# A Nanobody Against a Microviridae Nonstructural Protein

Target, a nonstructural protein from unclassified Microviridae: MIKNIYSVFDKRAQLFCAPFYSVNDQTALRDFTRAANDKDSDINRYSLDYSLYYIGSFDDESGHISTDVQRRHVADAFQLVAPPEVRENALSDDPPIQPRAFG

Starting nanobody, numbered sequentially like the target: QVKLQESGGGLVQPGESLTLSCAVSVRVSSILIFGWYRQAPGKQREMVASILFNGITLYLDSVKGRFTVSRDNTKNTVKLQMNSLKPEDTAIYYCNAERSRRGRIYGYWGQGTQVTVSS

The predicted pose of the binder on its target:
Amino acid sequence: MIKNIYSVFDKRAQLFCAPFYSVNDQTALRDFTRAANDKDSDINRYSLDYSLYYIGSFDDESGHISTDVQRRHVADAFQLVAPPEVRENALSDDPPIQPRAFG
Amino acid sequence: QVKLQESGGGLVQPGESLTLSCAVSVRVSSILIFGWYRQAPGKQREMVASILFNGITLYLDSVKGRFTVSRDNTKNTVKLQMNSLKPEDTAIYYCNAERSRRGRIYGYWGQGTQVTVSS
């Protein structure tokens, strides 16, 4: 089976982060969007510094990693950070999970 | 709680079209990621289509060009237009919503609607 490999480039460090598998660009982009909107994620905190790339594939039957595929830019994190109105809903929409947030 | 309710499933012949609708109990504009998923018997649930807060749409390769996901802010629904249906599209289809609250991501699922494509 061929597995697609992605990584997040840190523009400030000029390094690619640890690579990860995703089914395709769409699932990688969806996961990257989630990370860009998680306040505990560095991708959210420093969204100007991170970009998502496709970097290759892995064949789990042969153990071969393809190195002949050109790296492909998929998205920049800062473009995926949702505005506050999407991230912070009206009070009438509050879930019951943390109704007594600290005062 | 976000509540999601799918509708529009049914039995159709190959090549026909269906429109699935997902009614949402909160404003659709407050949702970070909507997704349509499907699960056939004996298979794992798979993402079919997603629409992000900024309007970007994402599709499973096998449905690309046949399926279209959209939001209707007036009716407060998310729709999946399914054209040129094939027997392999037979599955239970689920609506999923992910929203951000106080920096945390929460996910919600509907109960599913059956789509069957057979002659």
């Amino acid at each position: 089976m061929i597995k697609n490999i992605y990584s997040v480039f840190d523009k400030r460090a000029q390094l690619f982060c640890a690579p990860f598998y995703s089914v395709n660009d769409q699932t990688a982009l969806r996961d990257f969007t989630r990370a860009a909107n998680d306040k505990d994620s560095d991708i959210n905190r420093y969204s100007l510094d991170y970009s998502l790339y496709y970097i290759g594939s892995f064949d789990d039957e042969s153990g071969h990693i393809s190195t002949d595929v050109q790296r492909r830019h998929v998205a920049d994190a800062f473009q995926l950070v949702a505005p506050p109105e999407v991230r912070e809903n009206a009070l009438s929409d509050d879930p019951p999970i943390q109704p007594r947030a600290f005062g | 709680q976000v509540k999601l309710q799918e509708s529009g499933g049914g039995l159709v012949q190959p090549g026909e079209s269906l429109t699935l609708s997902c009614a949402v109990s909160v404003r659709v504009s407050s949702i970070l990621i909507f997704g349509w998923y499907r699960q056939a018997p004996g298979k794992q649930r798979e993402m079919v289509a997603s629409i992000l807060f900024n309007g970007i749409t994402l599709y499973l390769d096998s449905v690309k060009g046949r399926f279209t996901v959209s939001r209707d802010n007036t009716k407060n629904t998310v729709k999946l237009q399914m054209n040129s249906l094939k027997p392999e599209d037979t599955a239970i289809y689920y609506c999923n919503a992910e929203r951000s609250r106080r920096g945390r991501i929460y996910g919600y699922w509907g109960q599913g609607t059956q789509v069957t494509v057979s002659s």

All structures and binding effects described here were predicted by computation, and none was measured.

## 1. G107E

Where G107E was made, the nanobody's predicted affinity was essentially preserved. Neither glycine nor glutamate at this CDR3 position held a steady contact with the target, so the added charge apparently had no partner. The starting sequence remained the working design.

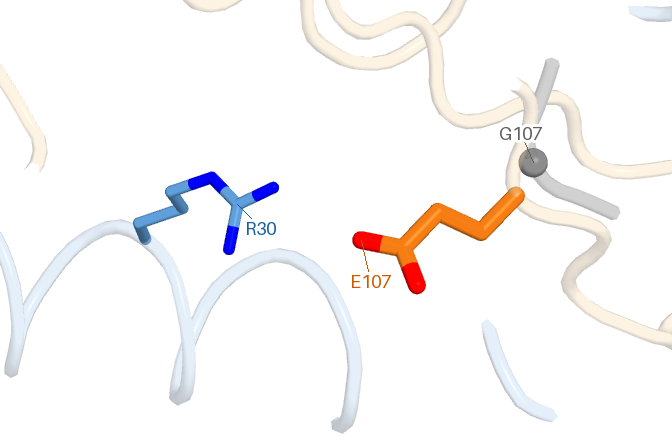
G107E near target Arg30, with the old side chain in gray, the new one in orange and the target in blue. Here and below, any dashes link polar atoms that lie close in one sampled model; a bond that most other predictions lack is treated as absent in the text.

## 2. R99Y/G103P

Of the working design and the R99Y/G103P mutant, the better predicted binder was the mutant. In CDR3, Arg99 had formed a salt bridge with target Asp93, whereas Tyr99 rested against target Glu88. Proline, which has no amide hydrogen, lost the backbone hydrogen bond from Gly103 to target Lys39 and only grazed target Leu91.

The pose shifted, and the nanobody's Ser30 gained a hydrogen bond to Glu88. This comparison alone could not credit either swap, and both were carried forward.

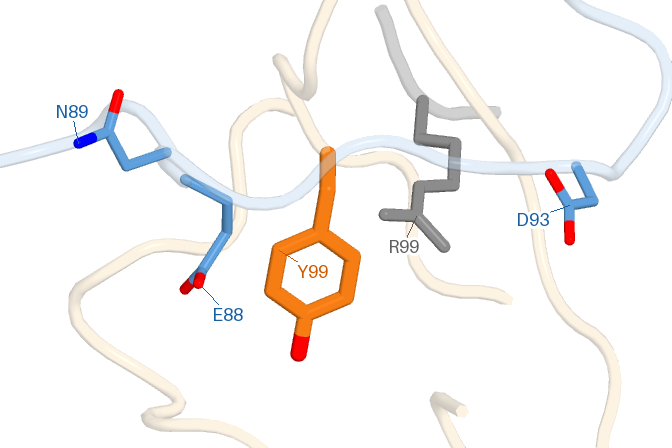
R99Y with target Glu88, Asn89 and Asp93.

## 3. Y99R/R104K

With the working design as the baseline, Y99R/R104K lowered predicted affinity. Arg99 recovered its salt bridge to target Asp93, but the pose moved and binder Ser30 let go of target Glu88. Arg104, also in CDR3, had paired with target Asp38 and Asp40, while Lys104 found no lasting partner. Either change could have contributed, and neither was kept.

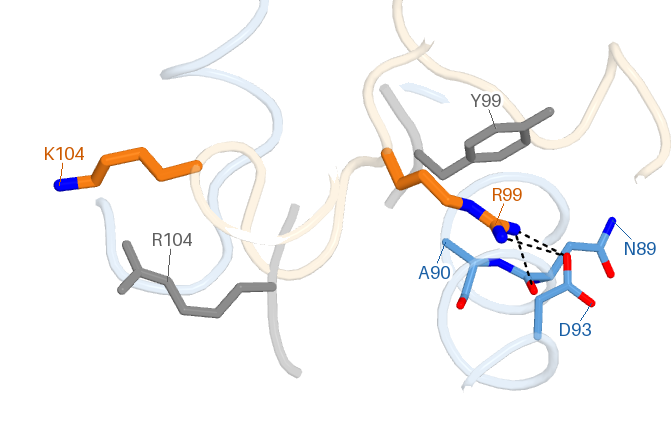
Y99R/R104K with target Asn89, Ala90 and Asp93, the old binder laid onto the new pose.

## 4. S30I/I33S

The effect of S30I/I33S was to reduce predicted binding sharply, leaving no reliable pose. In CDR1, Ser30 had hydrogen-bonded to target Glu88, and Ile33 had lain against Arg30 and Thr33 of a target helix. The swaps removed a hydroxyl from a polar contact and bulk from a packing site. Their shares of the loss could not be separated, and both were dropped.

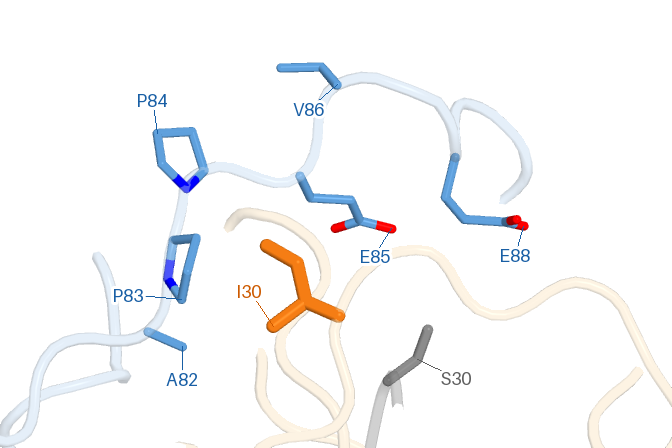
S30I beside target residues Ala82 through Val86 and Glu88.

## 5. Y99R

When Y99R was made alone, predicted affinity fell steeply, and the complex could not be modelled with confidence. With Pro103 present, the tyrosine that met target Glu88 therefore mattered, perhaps because its ring helped seat the loop. Why this swap fared worse alone than alongside R104K was unclear. Tyr99 stayed.

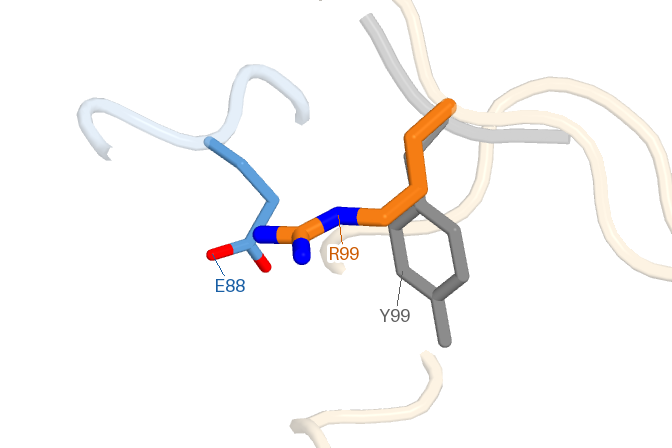
Y99R near target Glu88, the mutant laid onto the earlier design's pose.

## 6. L58S

Between the working design and the L58S mutant, the mutant was predicted to bind far better. Leu58 in CDR2 had simply leaned on target Gln26. Ser58 kept that contact and added a hydrogen bond through its own backbone.

Elsewhere, binder Met47 reached Gln26, and binder Asn54 bonded to the backbone of target Gln79, although a few packing contacts were lost. The smaller side chain probably let this face of the nanobody settle closer to the target. L58S joined the working design.

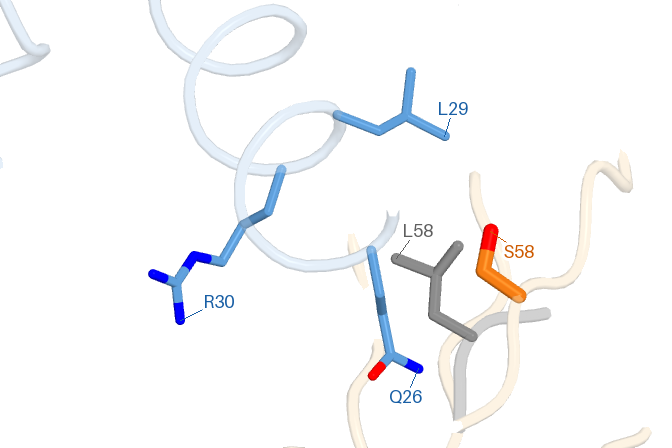
L58S with target Gln26, Leu29 and Arg30.

## 7. L32N

Relative to the new working design, L32N greatly lowered predicted affinity and gave no trustworthy pose. Leu32 in CDR1 had nestled against target Thr33 and Asn37. Asparagine is similar in size but polar, and covering its amide may have cost more in lost hydration than it returned. Leucine was retained.

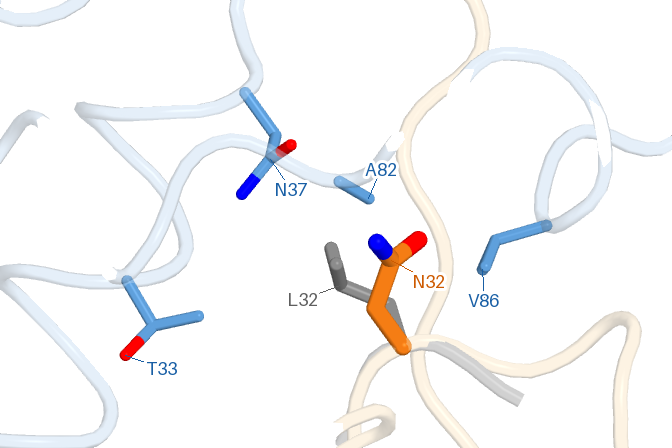
L32N among target Thr33, Asn37, Ala82 and Val86, the mutant laid onto the earlier design's pose.

## 8. E98D

E98D reduced predicted binding by a wide margin. Glu98 in CDR3 had formed a salt bridge with target Arg34 and touched target Ile97. Aspartate, one methylene shorter, kept only the salt bridge. The pose shifted, and binder Ser30 and Ser100 lost their hydrogen bonds to target Glu88. Holding the charge pair with a shorter side chain may have pulled the loop out of place, and the swap was discarded.

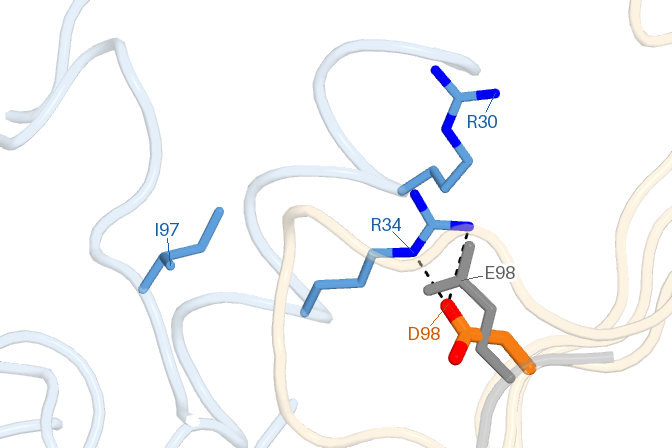
E98D with target Arg30, Arg34 and Ile97.

## 9. Y106W

Where Y106W was introduced, predicted affinity declined. Tyr106 in CDR3 had lain along target Ser92, Asp94, Pro95 and Pro96. Tryptophan traded Asp94 for Leu91, while the hydrogen bonds from binder Ser30 and Ser100 to target Glu88 disappeared. Aromatic rings often pack well against prolines, but the larger ring seemed to disturb the surrounding fit. Tyrosine remained.

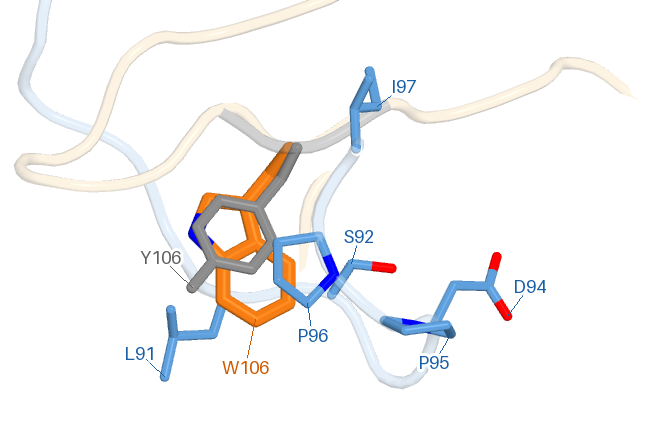
Y106W with target Leu91, Ser92 and Asp94 through Ile97.

## 10. S50A

Of the working design and the S50A mutant, the working design was by far the better predicted binder, and it was kept. Ser50 in CDR2 had hydrogen-bonded to target Gln26, which alanine, lacking the hydroxyl, scarcely reached. Binder Arg102 also lost contacts with target Leu91 and Ser92, suggesting that the effect spread beyond one bond.

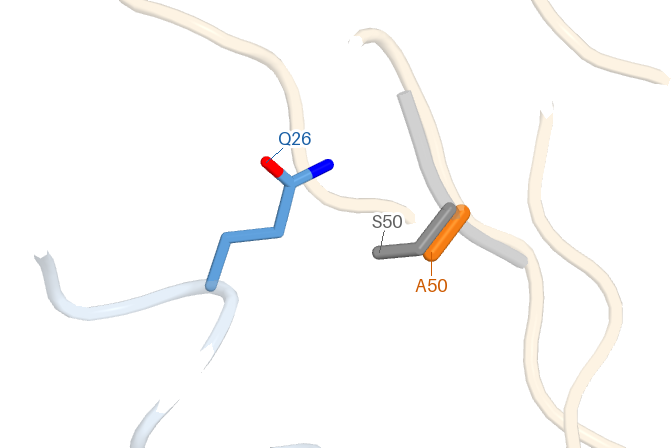
S50A with target Gln26.

## 11. P103G

Measured against the working design in the predictions, P103G raised affinity. Pro103 had no stable target contact, whereas glycine restored the backbone hydrogen bond to target Lys39, and binder Ile105 gained contact with target Ile97. Glycine's free amide and flexibility probably suited this part of CDR3.

The swap was adopted. Together with mutant 5, it suggested that Tyr99, rather than Pro103, had supplied the gain in mutant 2.

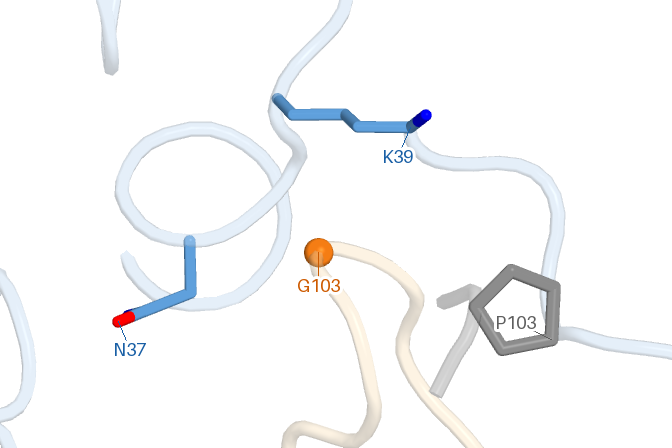
P103G with target Asn37 and Lys39, the old binder laid onto the new pose.

## 12. I33V

What I33V did was weaken predicted binding severely. Valine still touched target Arg30 and Thr33, as isoleucine had, so the local contacts did not explain the loss. Farther away, binder Arg102 parted from target Glu88, Asn89 and Leu91, hinting that the missing methyl group helped position the nanobody. Ile33 was kept.

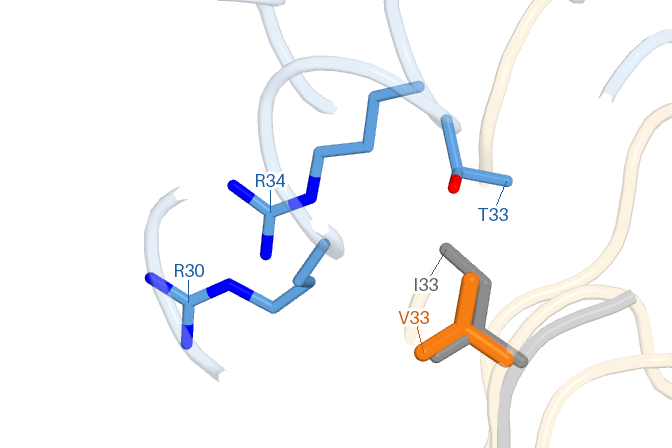
I33V with target Arg30, Thr33 and Arg34.

## 13. I33T

With I33T in place, predicted affinity dropped heavily. Threonine lost target Arg30 and only brushed target Thr33, while binder Leu52 came away from target Leu29. Valine and threonine both retain isoleucine's branching, so the site appeared to need its full nonpolar bulk. The working design was unchanged.

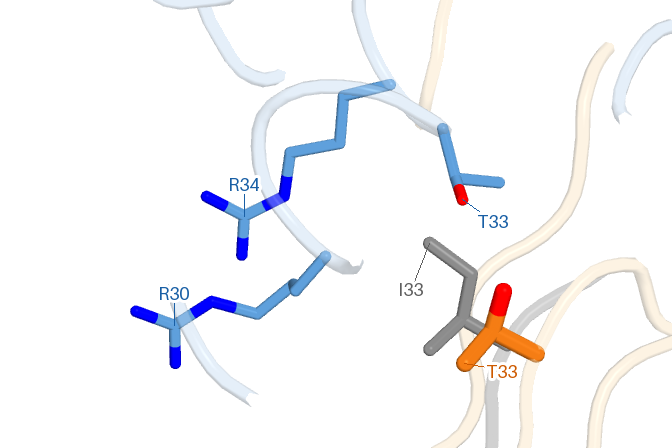
I33T with target Arg30, Thr33 and Arg34.

## 14. R104K

Compared with the R104K mutant, the working design was predicted to bind much better. Arg104 had bridged target Asp38 and Asp40 and lain against target Lys39 and Pro96, despite sharing the lysine's charge. Lys104 maintained none of these contacts. Arginine's broad guanidinium group can engage two carboxylates at once, which probably explained why positive charge alone was insufficient. Arg104 stayed.

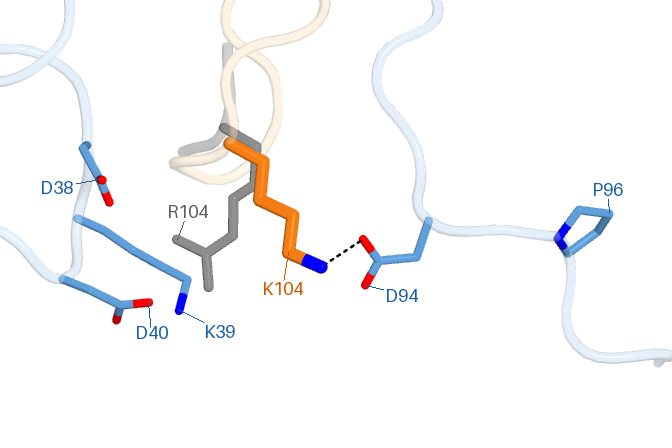
R104K with target Asp38, Lys39, Asp40, Asp94 and Pro96.

## 15. E98D

With the Gly103-containing working design as the baseline, E98D greatly lowered predicted affinity. Asp98 paired with both Arg30 and Arg34 of the target, but it again lost target Ile97, and binder Ser100 again lost its backbone bond to target Glu88. The extra salt bridge apparently could not make up for glutamate's reach, and Glu98 was retained.

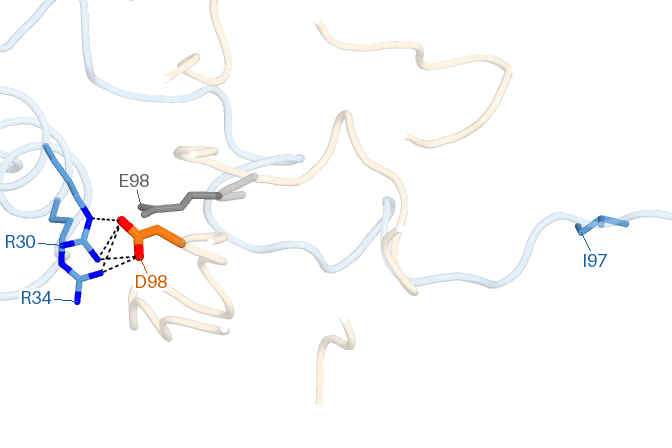
E98D with target Arg30, Arg34 and Ile97.

## 16. S58G/Y106L

S58G/Y106L cut predicted binding substantially. Gly58 preserved the backbone hydrogen bond to target Gln26 but gave up serine's packing there. Leu106 held none of tyrosine's contacts with target Ser92, Asp94, Pro95 and Pro96. Losing the ring was the more visible change, but neither swap was tested alone, and both were set aside.

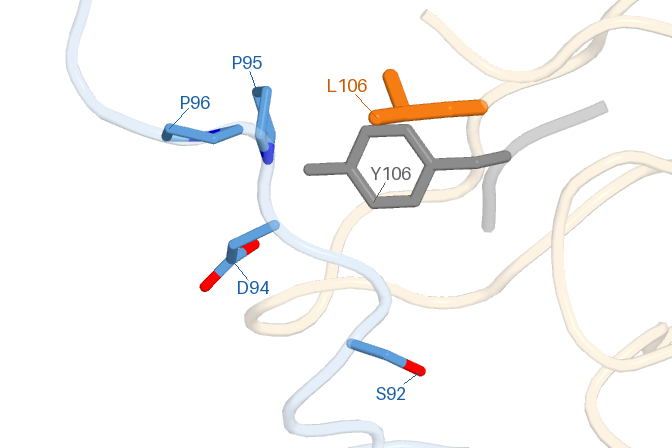
Y106L with target Ser92, Asp94, Pro95 and Pro96.

## 17. I105V

Where I105V was made, predicted affinity fell a long way. Ile105 in CDR3 had touched target Arg34, Asn37 and Ile97 and shared a backbone hydrogen bond with Ile97. Valine kept the first two partners but lost Ile97 entirely, as did binder Glu98. The longer side chain may have held that end of the target in place for backbone pairing. Isoleucine remained.

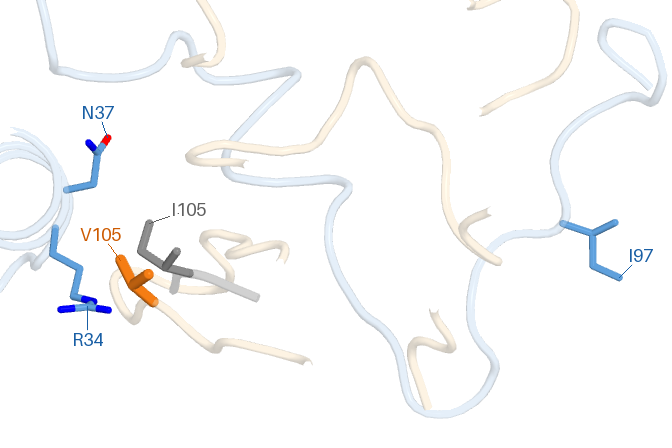
I105V with target Arg34, Asn37 and Ile97.

## 18. L32S

Of the working design and the L32S mutant, the former was the far stronger predicted binder and was retained. Serine abandoned leucine's contacts with target Thr33 and Asn37 and made only glancing contact with target Ala82. Binder Phe53 also lost target Val86. Taken with L32N, this suggested a need for a sizeable hydrophobic side chain.

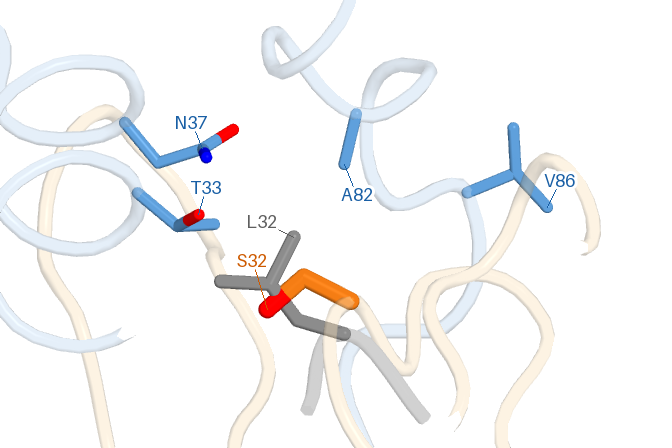
L32S among target Thr33, Asn37, Ala82 and Val86.

## 19. I31V/R104Y

Against the working design, I31V/R104Y lowered predicted affinity. Residue 31 in CDR1 only skimmed target Val86, whether isoleucine or valine. Tyr104 kept contact with target Lys39 and Pro96 and hydrogen-bonded to Lys39, but forfeited the salt bridges to target Asp38 and Asp40. That was a plausible cause, although a contribution from I31V could not be excluded. Neither swap was kept.

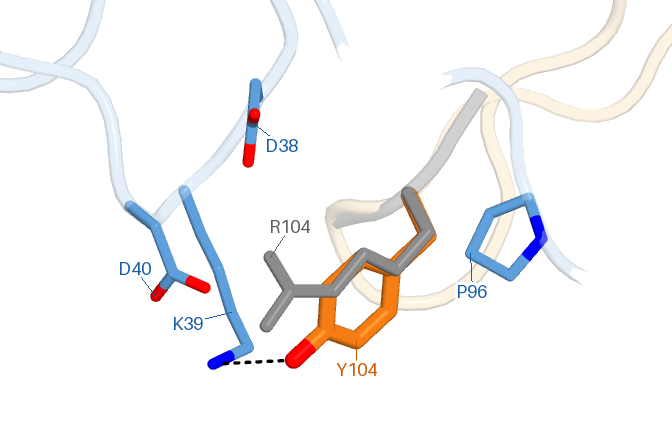
R104Y with target Asp38, Lys39, Asp40 and Pro96.

## The Final Design and What the Target Favored

The best design was mutant 11, with the sequence: QVKLQESGGGLVQPGESLTLSCAVSVRVSSILIFGWYRQAPGKQREMVASILFNGITSYLDSVKGRFTVSRDNTKNTVKLQMNSLKPEDTAIYYCNAEYSRRGRIYGYWGQGTQVTVSS

It differed from the start only by L58S/R99Y, since position 103 had returned to glycine. Its interface was modelled confidently, and it was predicted to bind far better than the starting nanobody.

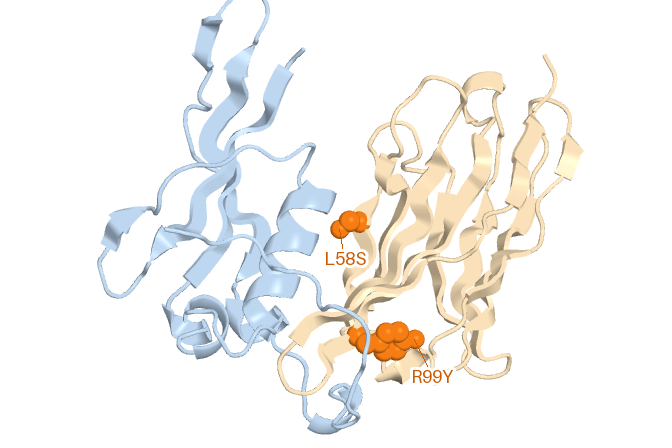
The final complex, with the target in pale blue, the binder in pale orange and the side chains that differ from the start as orange spheres.

Along the target helix from Gln26 to Asn37, the predictions favored full-sized hydrophobic side chains at binder Leu32, Ile33 and Ile105. Near target Gln26, they favored serine over leucine at binder position 58 and over alanine at position 50, although the Ser50 hydrogen bond was not evident in the final model. Binder Phe53 covered the target stretch from Leu80 to Val86 but was never varied.

In CDR3, the predictions favored Glu98 opposite target Arg34, Arg104 between target Asp38 and Asp40, Gly103 for backbone pairing with target Lys39, and Tyr106 against target Pro95 and Pro96. Tyrosine was preferred to arginine at position 99, though it showed no steady contact in the final model, so its role may have been indirect. Many weaker mutants lost hydrogen bonds to target Glu88, which binder Ser30, Ser100 and Arg102 supplied in the final design.

The changes to avoid, according to the predictions, were smaller or more polar residues at the hydrophobic positions, proline at 103 and a bulkier ring at 106. Swaps that kept the charge but altered the geometry, E98D and R104K, were also strongly disfavored.